# Side-chain substitutions in a minibinder against quinol monooxygenase YgiN

The starting design is a 74-residue minibinder that lays its third helix against a helix and the following loop of Streptomyces quinol monooxygenase YgiN. All structures and binding effects here are inferred by computation, not observed in experiments.

Target: MNTAATPYALLVRFTLRQGAETDFDALVSHTVSLIQEHEPKTLAYVVHHTDVPAERVFYELYHCRDAFDVHEQQPYIREFLAERGPLLACAPEVTELIPAAAAWQHDTPYCGVPVSDQRADGAVRP

Starting design: LKKKFKLGEPIEDKDEFINKLIKFAKENGVDMSKEEIEEIYKKATNGNDYKQPRDYTTGWVVISHLVEEIKKRQ

Backbone model:
Amino acid sequence: MNTAATPYALLVRFTLRQGAETDFDALVSHTVSLIQEHEPKTLAYVVHHTDVPAERVFYELYHCRDAFDVHEQQPYIREFLAERGPLLACAPEVTELIPAAAAWQHDTPYCGVPVSDQRADGAVRP
Amino acid sequence: LKKKFKLGEPIEDKDEFINKLIKFAKENGVDMSKEEIEEIYKKATNGNDYKQPRDYTTGWVVISHLVEEIKKRQ
């Protein structure tokens, strides 16, 4: 059951060049840490491996379209978008998603005003 | 390669990007037709249209395919 925000969600499928897996995963791990630190309105950014070794699938959920635009404007995201290109066999496949239902087992940033406890300075809310 | 490609900005105009690729190949001693470059582009993009502005990733995938082809022909 969603509330006030119009969330923006993506599913992105990557096909990696042979042998690029370690470099791609390291680049992604670095990028995810910066998203965690700086993007409280990027509600989910989940990197998946599949049963295909050279495949990665990202699920991305943003509070709203504007949150996605802010994400795309971050300097480390612009760097990520450029550096990942040579590691791919072809352009990523992007599918826009319409969230219809969700369940969160901890804080629920998706329902109502987003709440971030991703800050390094300790708990903001009980 | 002796000349390196400078993308600088994302793909905003496909025709202009393709013209830059033709020029880049020629600067590296390889004459490639527009049709050959368009086939490399199609292969690199897997036939998909770009939906997002400033998609640096797609530009660099195309460039990577072109660099491989240039090296094969040198």

Along the binder's helix 3, Tyr56, Thr57, Trp60 and Val61 cover the target stretch from Arg78 to Pro92, while binder Glu68 forms a salt bridge with target Arg17. From helix 2, binder Ala44 makes a backbone hydrogen bond with target Ala91.

Each trial modifies the template, meaning the best design so far. Residues belong to the binder unless marked as the target's.

## Trial 1: asparagine 48 to leucine, threonine 57 to lysine

This pair ranks lower than the start, and the model cannot place it reliably. Loop residue Asn48 has no lasting target contact, but Thr57 hydrogen-bonds to target Arg84 and the backbone of target Leu81. A long, positive lysine may fit poorly beside that arginine, though neither substitution is tested alone.

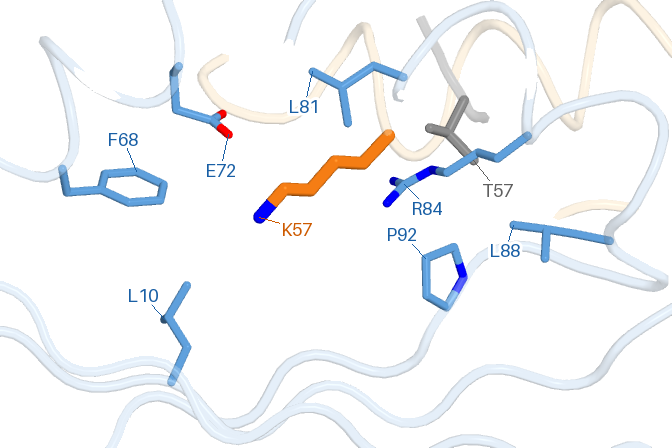
Threonine 57 to lysine near target Leu81, Arg84 and Pro92, with the old side chain gray, the new one orange and target residues blue. Throughout, dashed lines are the polar contacts of just the one model drawn; the description keeps to bonds found in a majority of the models.

## Trial 2: threonine 57 to phenylalanine, histidine 65 to lysine

By the model, this variant is far less likely to bind. No dependable pose emerges. Phenylalanine lacks threonine's hydroxyl, and replacing His65 in helix 3 risks its hydrogen bond to the backbone of target Ala89, so either could contribute.

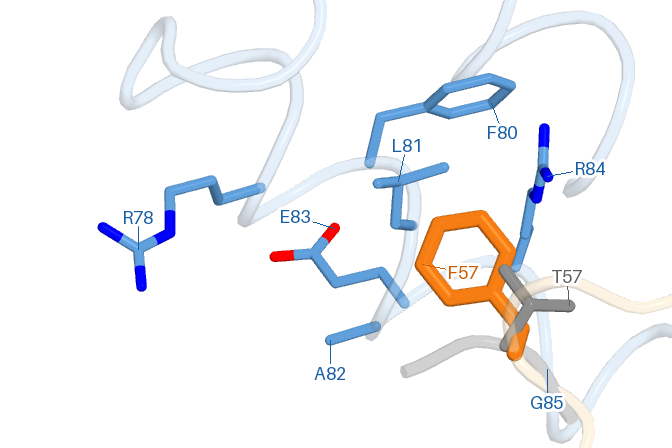
Threonine 57 to phenylalanine near target Leu81 and Arg84, with the variant overlaid on the earlier pose.

## Trial 3: arginine 54 to alanine, glutamate 68 to aspartate

Together these are predicted to strengthen binding, and both enter the template. Loop residue Arg54 only grazes target Leu81, and alanine makes no steady contact. The shorter Asp68 keeps the salt bridge to target Arg17. Removing a positive charge near an arginine-bearing surface may help, but the two effects cannot be separated.

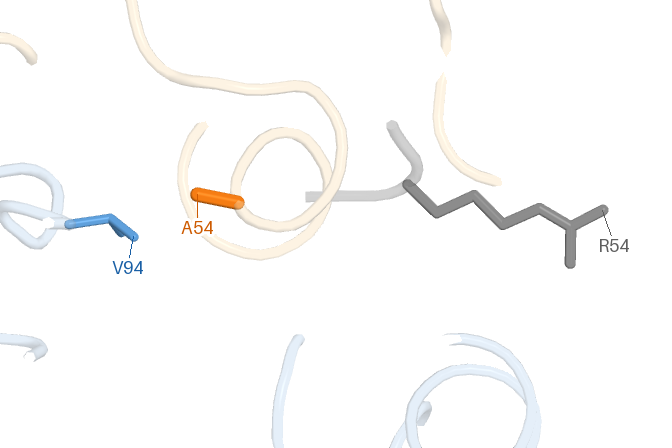
Arginine 54 to alanine near target Val94, with the old binder overlaid on the new pose.

## Trial 4: threonine 57 to leucine

The leucine variant is expected to be a much weaker binder. Threonine hydrogen-bonds to target Leu81 and Arg84 and rests against target Pro92, whereas leucine yields no reliable pose. This single substitution suggests that the site needs a small side chain with a hydroxyl.

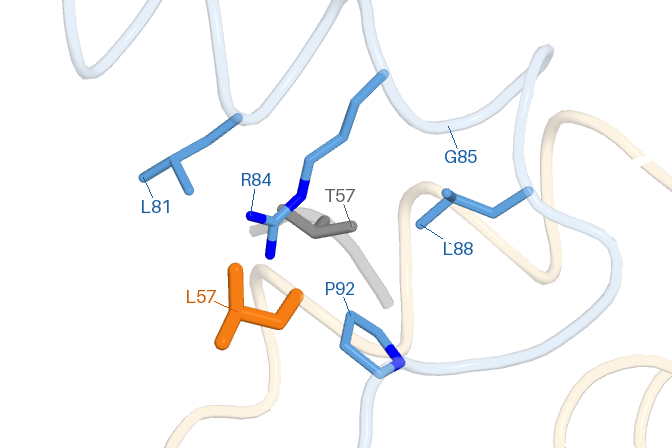
Threonine 57 to leucine among target Leu81, Arg84 and Pro92.

## Trial 5: glycine 8 to lysine

This substitution ranks higher and is carried forward. Neither residue holds a steady target contact from this loop, and Trp60 loses its packing against target Gly85. The contacts do not explain the gain.

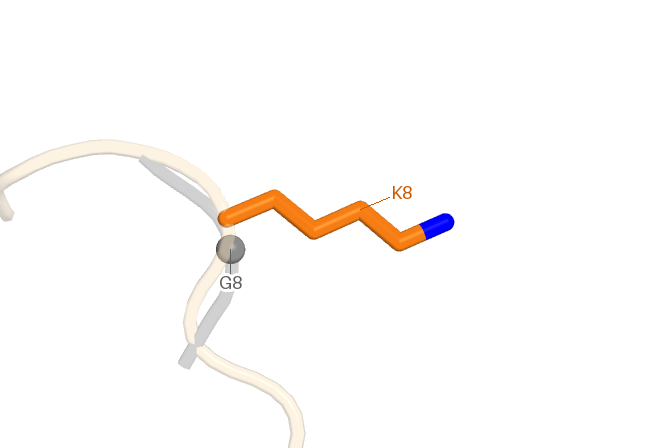
Glycine 8 to lysine, with no target residue close enough to draw.

## Trial 6: asparagine 46 to isoleucine

Predicted binding is essentially unchanged, so the template keeps asparagine. Isoleucine packs against target Cys90, which Asn46 only brushes in this template. Extra nonpolar contact from this loop appears to add little.

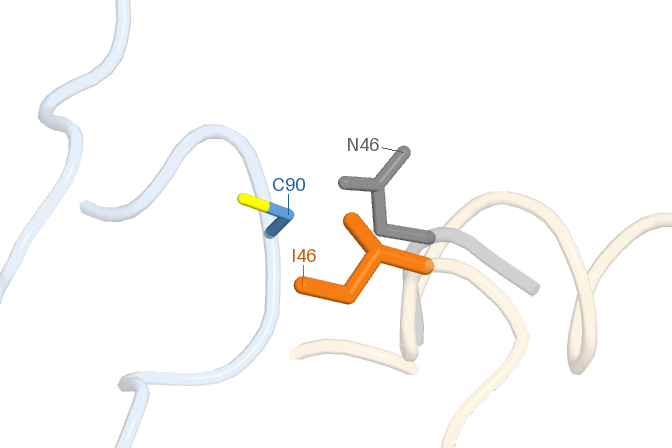
Asparagine 46 to isoleucine beside target Cys90.

## Trial 7: tyrosine 56 to leucine

Leucine makes the design more likely to bind, by the model, and joins the template. Both side chains lie against target Leu81 and Ala82. Since the partners are the same, a compact aliphatic group may simply fit this nonpolar patch better than a phenol ring.

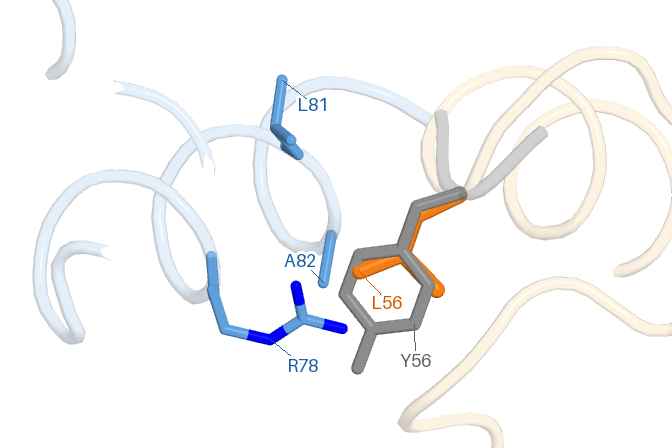
Tyrosine 56 to leucine by target Arg78, Leu81 and Ala82.

## Trial 8: valine 61 to methionine

This change is predicted to weaken binding greatly. Valine sits against target Gly85, Leu88 and Cys90, and methionine trades target Leu88 for target Ala91. Meanwhile Ala44 and His65 lose their hydrogen bonds to the target backbone, and Thr58 loses its packing. Although Thr57 gains a backbone bond to target Leu81, the longer side chain seems to disturb the fit along the target loop.

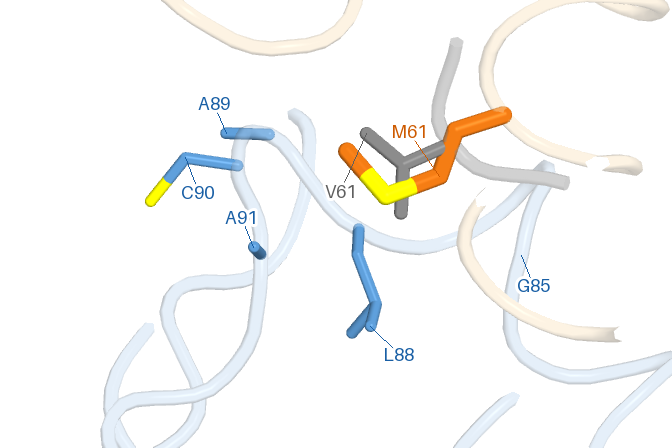
Valine 61 to methionine against target Gly85, Leu88, Cys90 and Ala91.

## Trial 9: threonine 58 to valine

The variant ranks about level with the template and is not kept. Packing from this helix 3 position against target Ala91 fades to a light touch, while Trp60 gains contact with target Pro86. Valine resembles threonine in shape, so this hydroxyl looks dispensable.

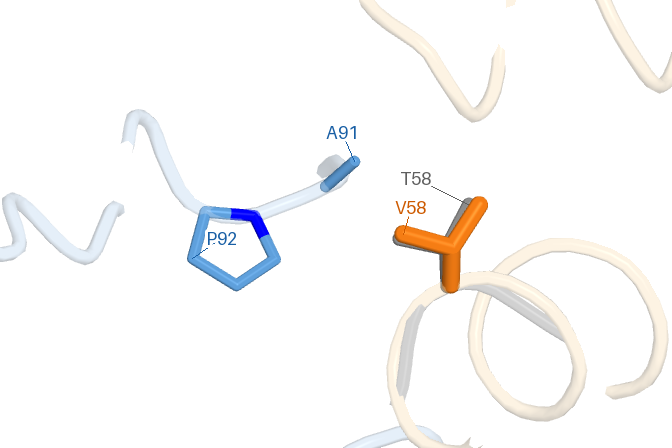
Threonine 58 to valine near target Ala91 and Pro92.

## Trial 10: threonine 45 to lysine, asparagine 46 to tyrosine

The pair ranks far lower than the template. Position 45, in helix 2, only skims target Ala91 with either residue. Asn46 packs against target Cys90 in the current template, but tyrosine makes no steady contact here. That small loss hardly explains so large a drop.

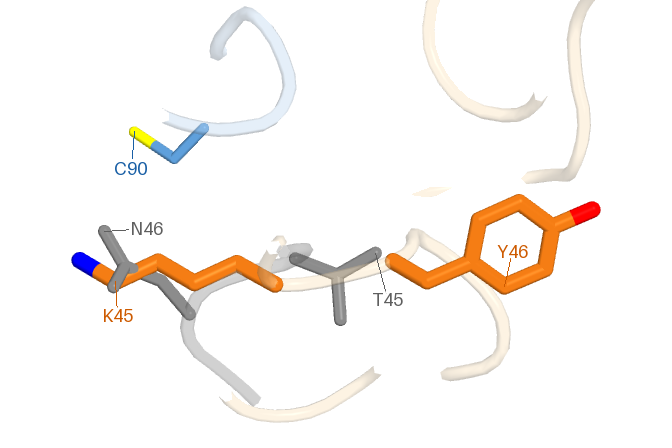
Threonine 45 to lysine and asparagine 46 to tyrosine near target Cys90, with the old binder overlaid on the new pose.

## Trial 11: glutamate 9 to valine

A weaker binder is expected from this substitution. Glu9 reaches from its loop to form a salt bridge with target Arg78, whereas valine has no lasting contact. Leu56 picks up packing against that arginine, apparently too little to replace the charge pair.

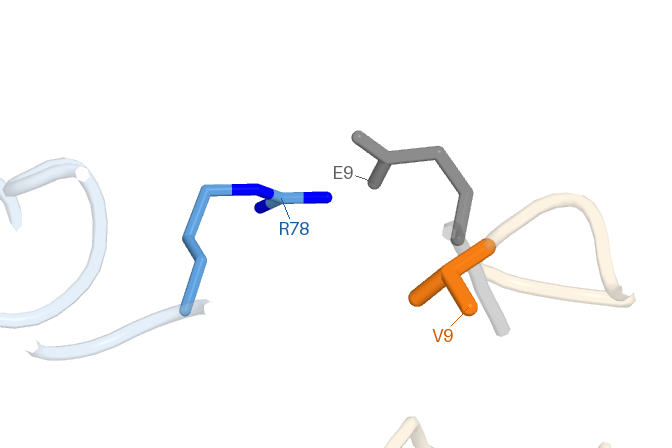
Glutamate 9 to valine near target Arg78.

## Trial 12: tryptophan 60 to valine

With valine, the design is less likely to bind, by the model. Contact shifts from target Ala82 to target Gly85 and Pro86, and Ser64 loses its own packing against that proline. The small, branched side chain probably cannot cover the target helix as the indole does.

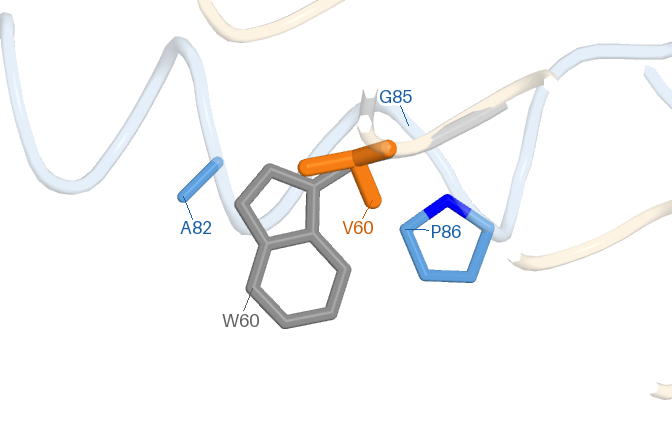
Tryptophan 60 to valine by target Ala82, Gly85 and Pro86.

## Trial 13: alanine 44 to tryptophan, histidine 65 to isoleucine

These substitutions are predicted to weaken binding sharply. Trp44 keeps the backbone bond with target Ala91 and adds packing against target Ala89 and Cys90, but Asn46 loses its contact with that cysteine. Ile65 only grazes target Arg17 and Ala89, giving up histidine's hydrogen bond. Crowding, the lost bond or both could be responsible.

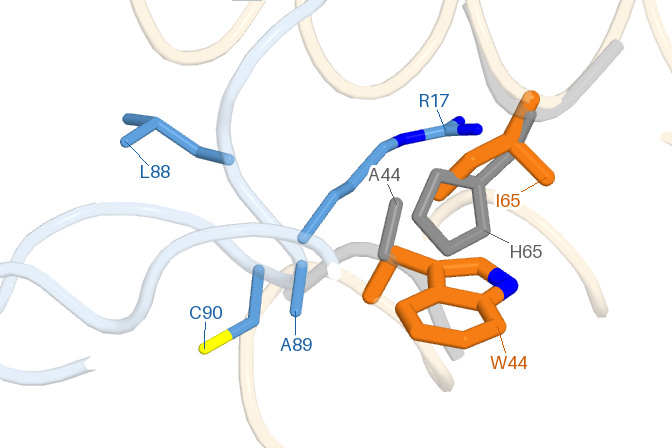
Alanine 44 to tryptophan and histidine 65 to isoleucine near target Arg17, Ala89 and Cys90.

## Trial 14: leucine 56 to lysine

Lysine ranks far lower. It retains leucine's contact with target Ala82 but loses target Leu81. A positive charge probably suits neither this nonpolar patch nor nearby target Arg78.

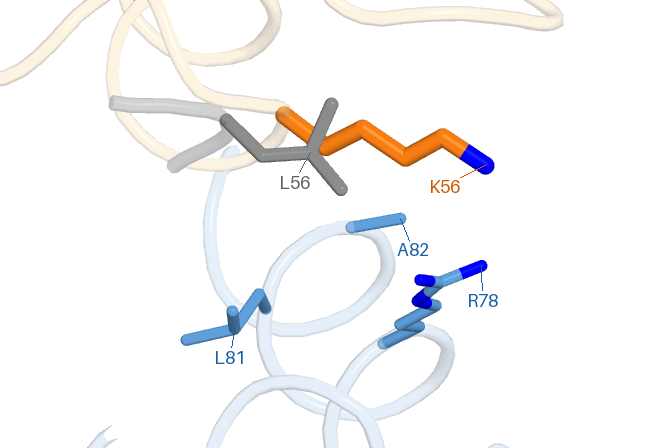
Leucine 56 to lysine by target Arg78, Leu81 and Ala82.

## Trial 15: lysine 8 to arginine, leucine 56 to phenylalanine

This combination is expected to be a weaker binder. In this comparison both residues at position 8 brush target Arg78, and both at 56 pack against target Leu81 and Ala82, leaving the drop unexplained. A preference for leucine over rings would agree with trial 7, but arginine may also contribute.

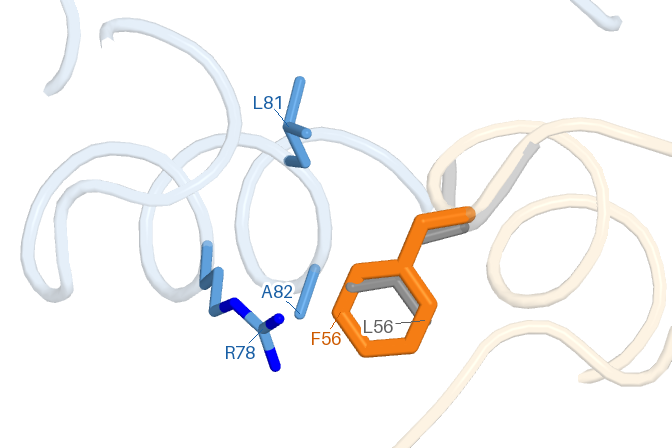
Leucine 56 to phenylalanine by target Arg78, Leu81 and Ala82.

## Trial 16: asparagine 46 to tyrosine

On its own, tyrosine ranks lower than the template. It packs against target Cys90 as asparagine does, and Trp60 gains target Pro86, so the contacts offer no clear cause. The steeper fall in trial 10 suggests that Lys45 adds a penalty there.

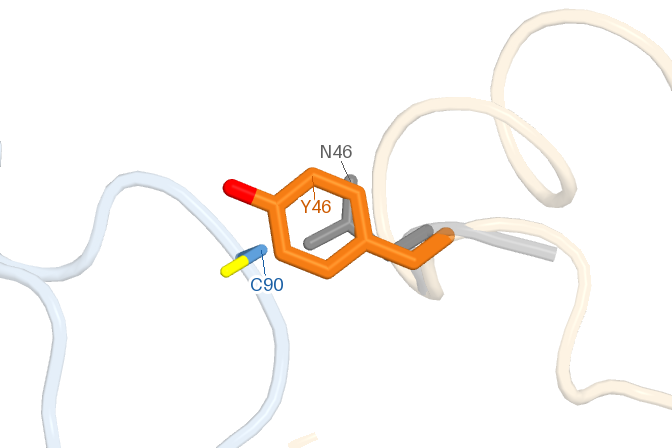
Asparagine 46 to tyrosine beside target Cys90.

## Trial 17: valine 61 to alanine, aspartate 68 to threonine

The model finds this variant far less likely to bind, and its placement is uncertain. Alanine would leave less side chain against target Gly85, Leu88 and Cys90, while neutral threonine cannot form a salt bridge with target Arg17. Either loss could matter.

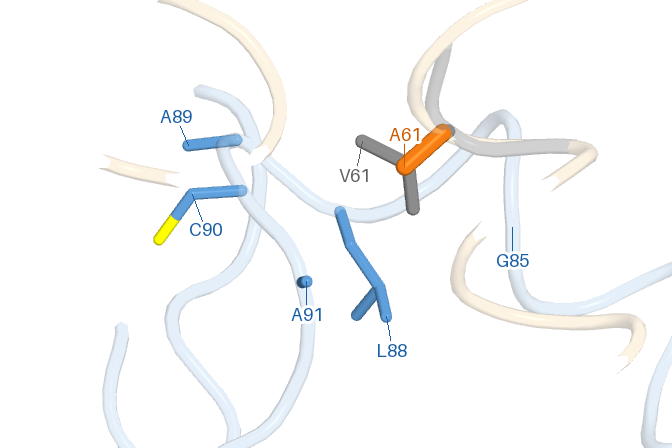
Valine 61 to alanine near target Gly85, Leu88 and Cys90, with the variant overlaid on the earlier pose.

## Trial 18: valine 61 to histidine, aspartate 68 to glutamate

Much weaker binding is predicted for this pair, with no trustworthy pose. Glutamate pairs with target Arg17 in the starting design, so suspicion falls on the larger, polar histidine in valine's snug site, although the trial does not isolate it.

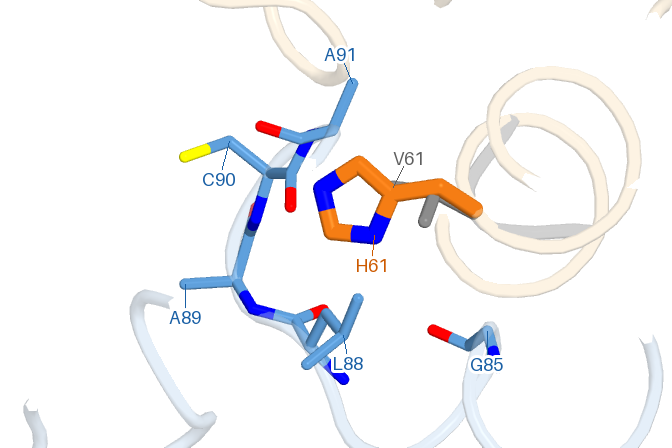
Valine 61 to histidine near target Gly85, Leu88 and Cys90, with the variant overlaid on the earlier pose.

## Trial 19: tryptophan 60 to phenylalanine

Phenylalanine ranks lower, so tryptophan stays. Both rest against target Ala82. Taken with the valine result, this suggests that the broad indole offers coverage that smaller nonpolar groups cannot match.

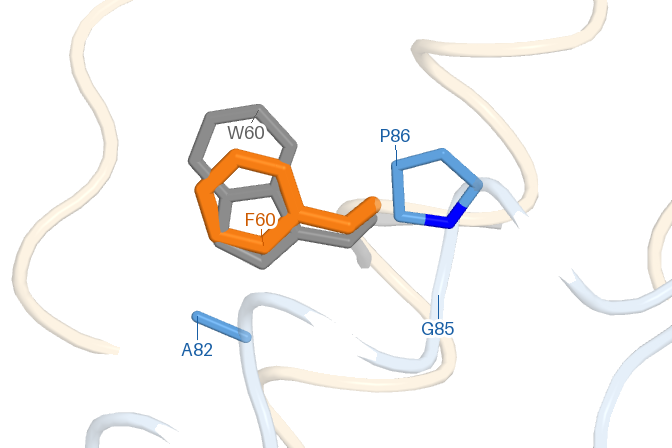
Tryptophan 60 to phenylalanine by target Ala82, Gly85 and Pro86.

## The final design and what the target wants

The best design overall is the template from trial 7, carrying glycine 8 to lysine, arginine 54 to alanine, tyrosine 56 to leucine and glutamate 68 to aspartate. It ranks far higher than the start, and its interface is predicted with confidence.

Final design: LKKKFKLKEPIEDKDEFINKLIKFAKENGVDMSKEEIEEIYKKATNGNDYKQPADLTTGWVVISHLVDEIKKRQ

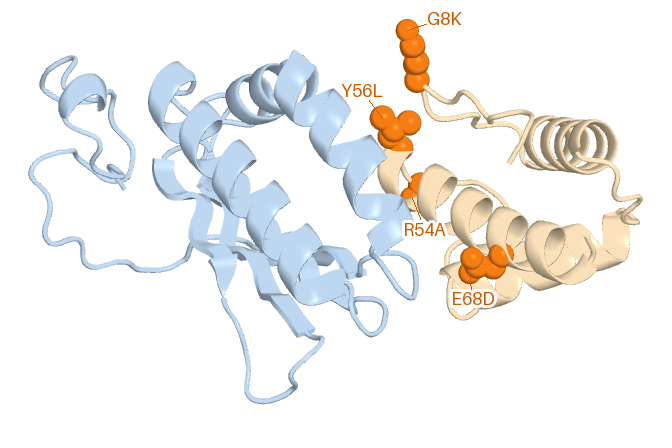
The final complex, with the target pale blue, the binder pale orange and side chains that differ from the start as orange spheres.

The predictions favor a closely fitted helix 3: leucine at 56 on target Leu81 and Ala82, threonine at 57 hydrogen-bonding to target Leu81 and Arg84, tryptophan at 60 over target Ala82, and a compact valine at 61 against target Gly85, Leu88 and Cys90. Around this core, they favor keeping acidic residues at 9 and 68 opposite target Arg78 and Arg17, along with the hydrogen bonds from Ala44 and His65 to the target loop's backbone.

Isoleucine at 46 and valine at 58 are tolerated without predicted gain. By the model, the things to avoid are bulkier residues at 57 or 61, lysine at 56, smaller side chains at 60, tyrosine at 46 and loss of the acid at 9.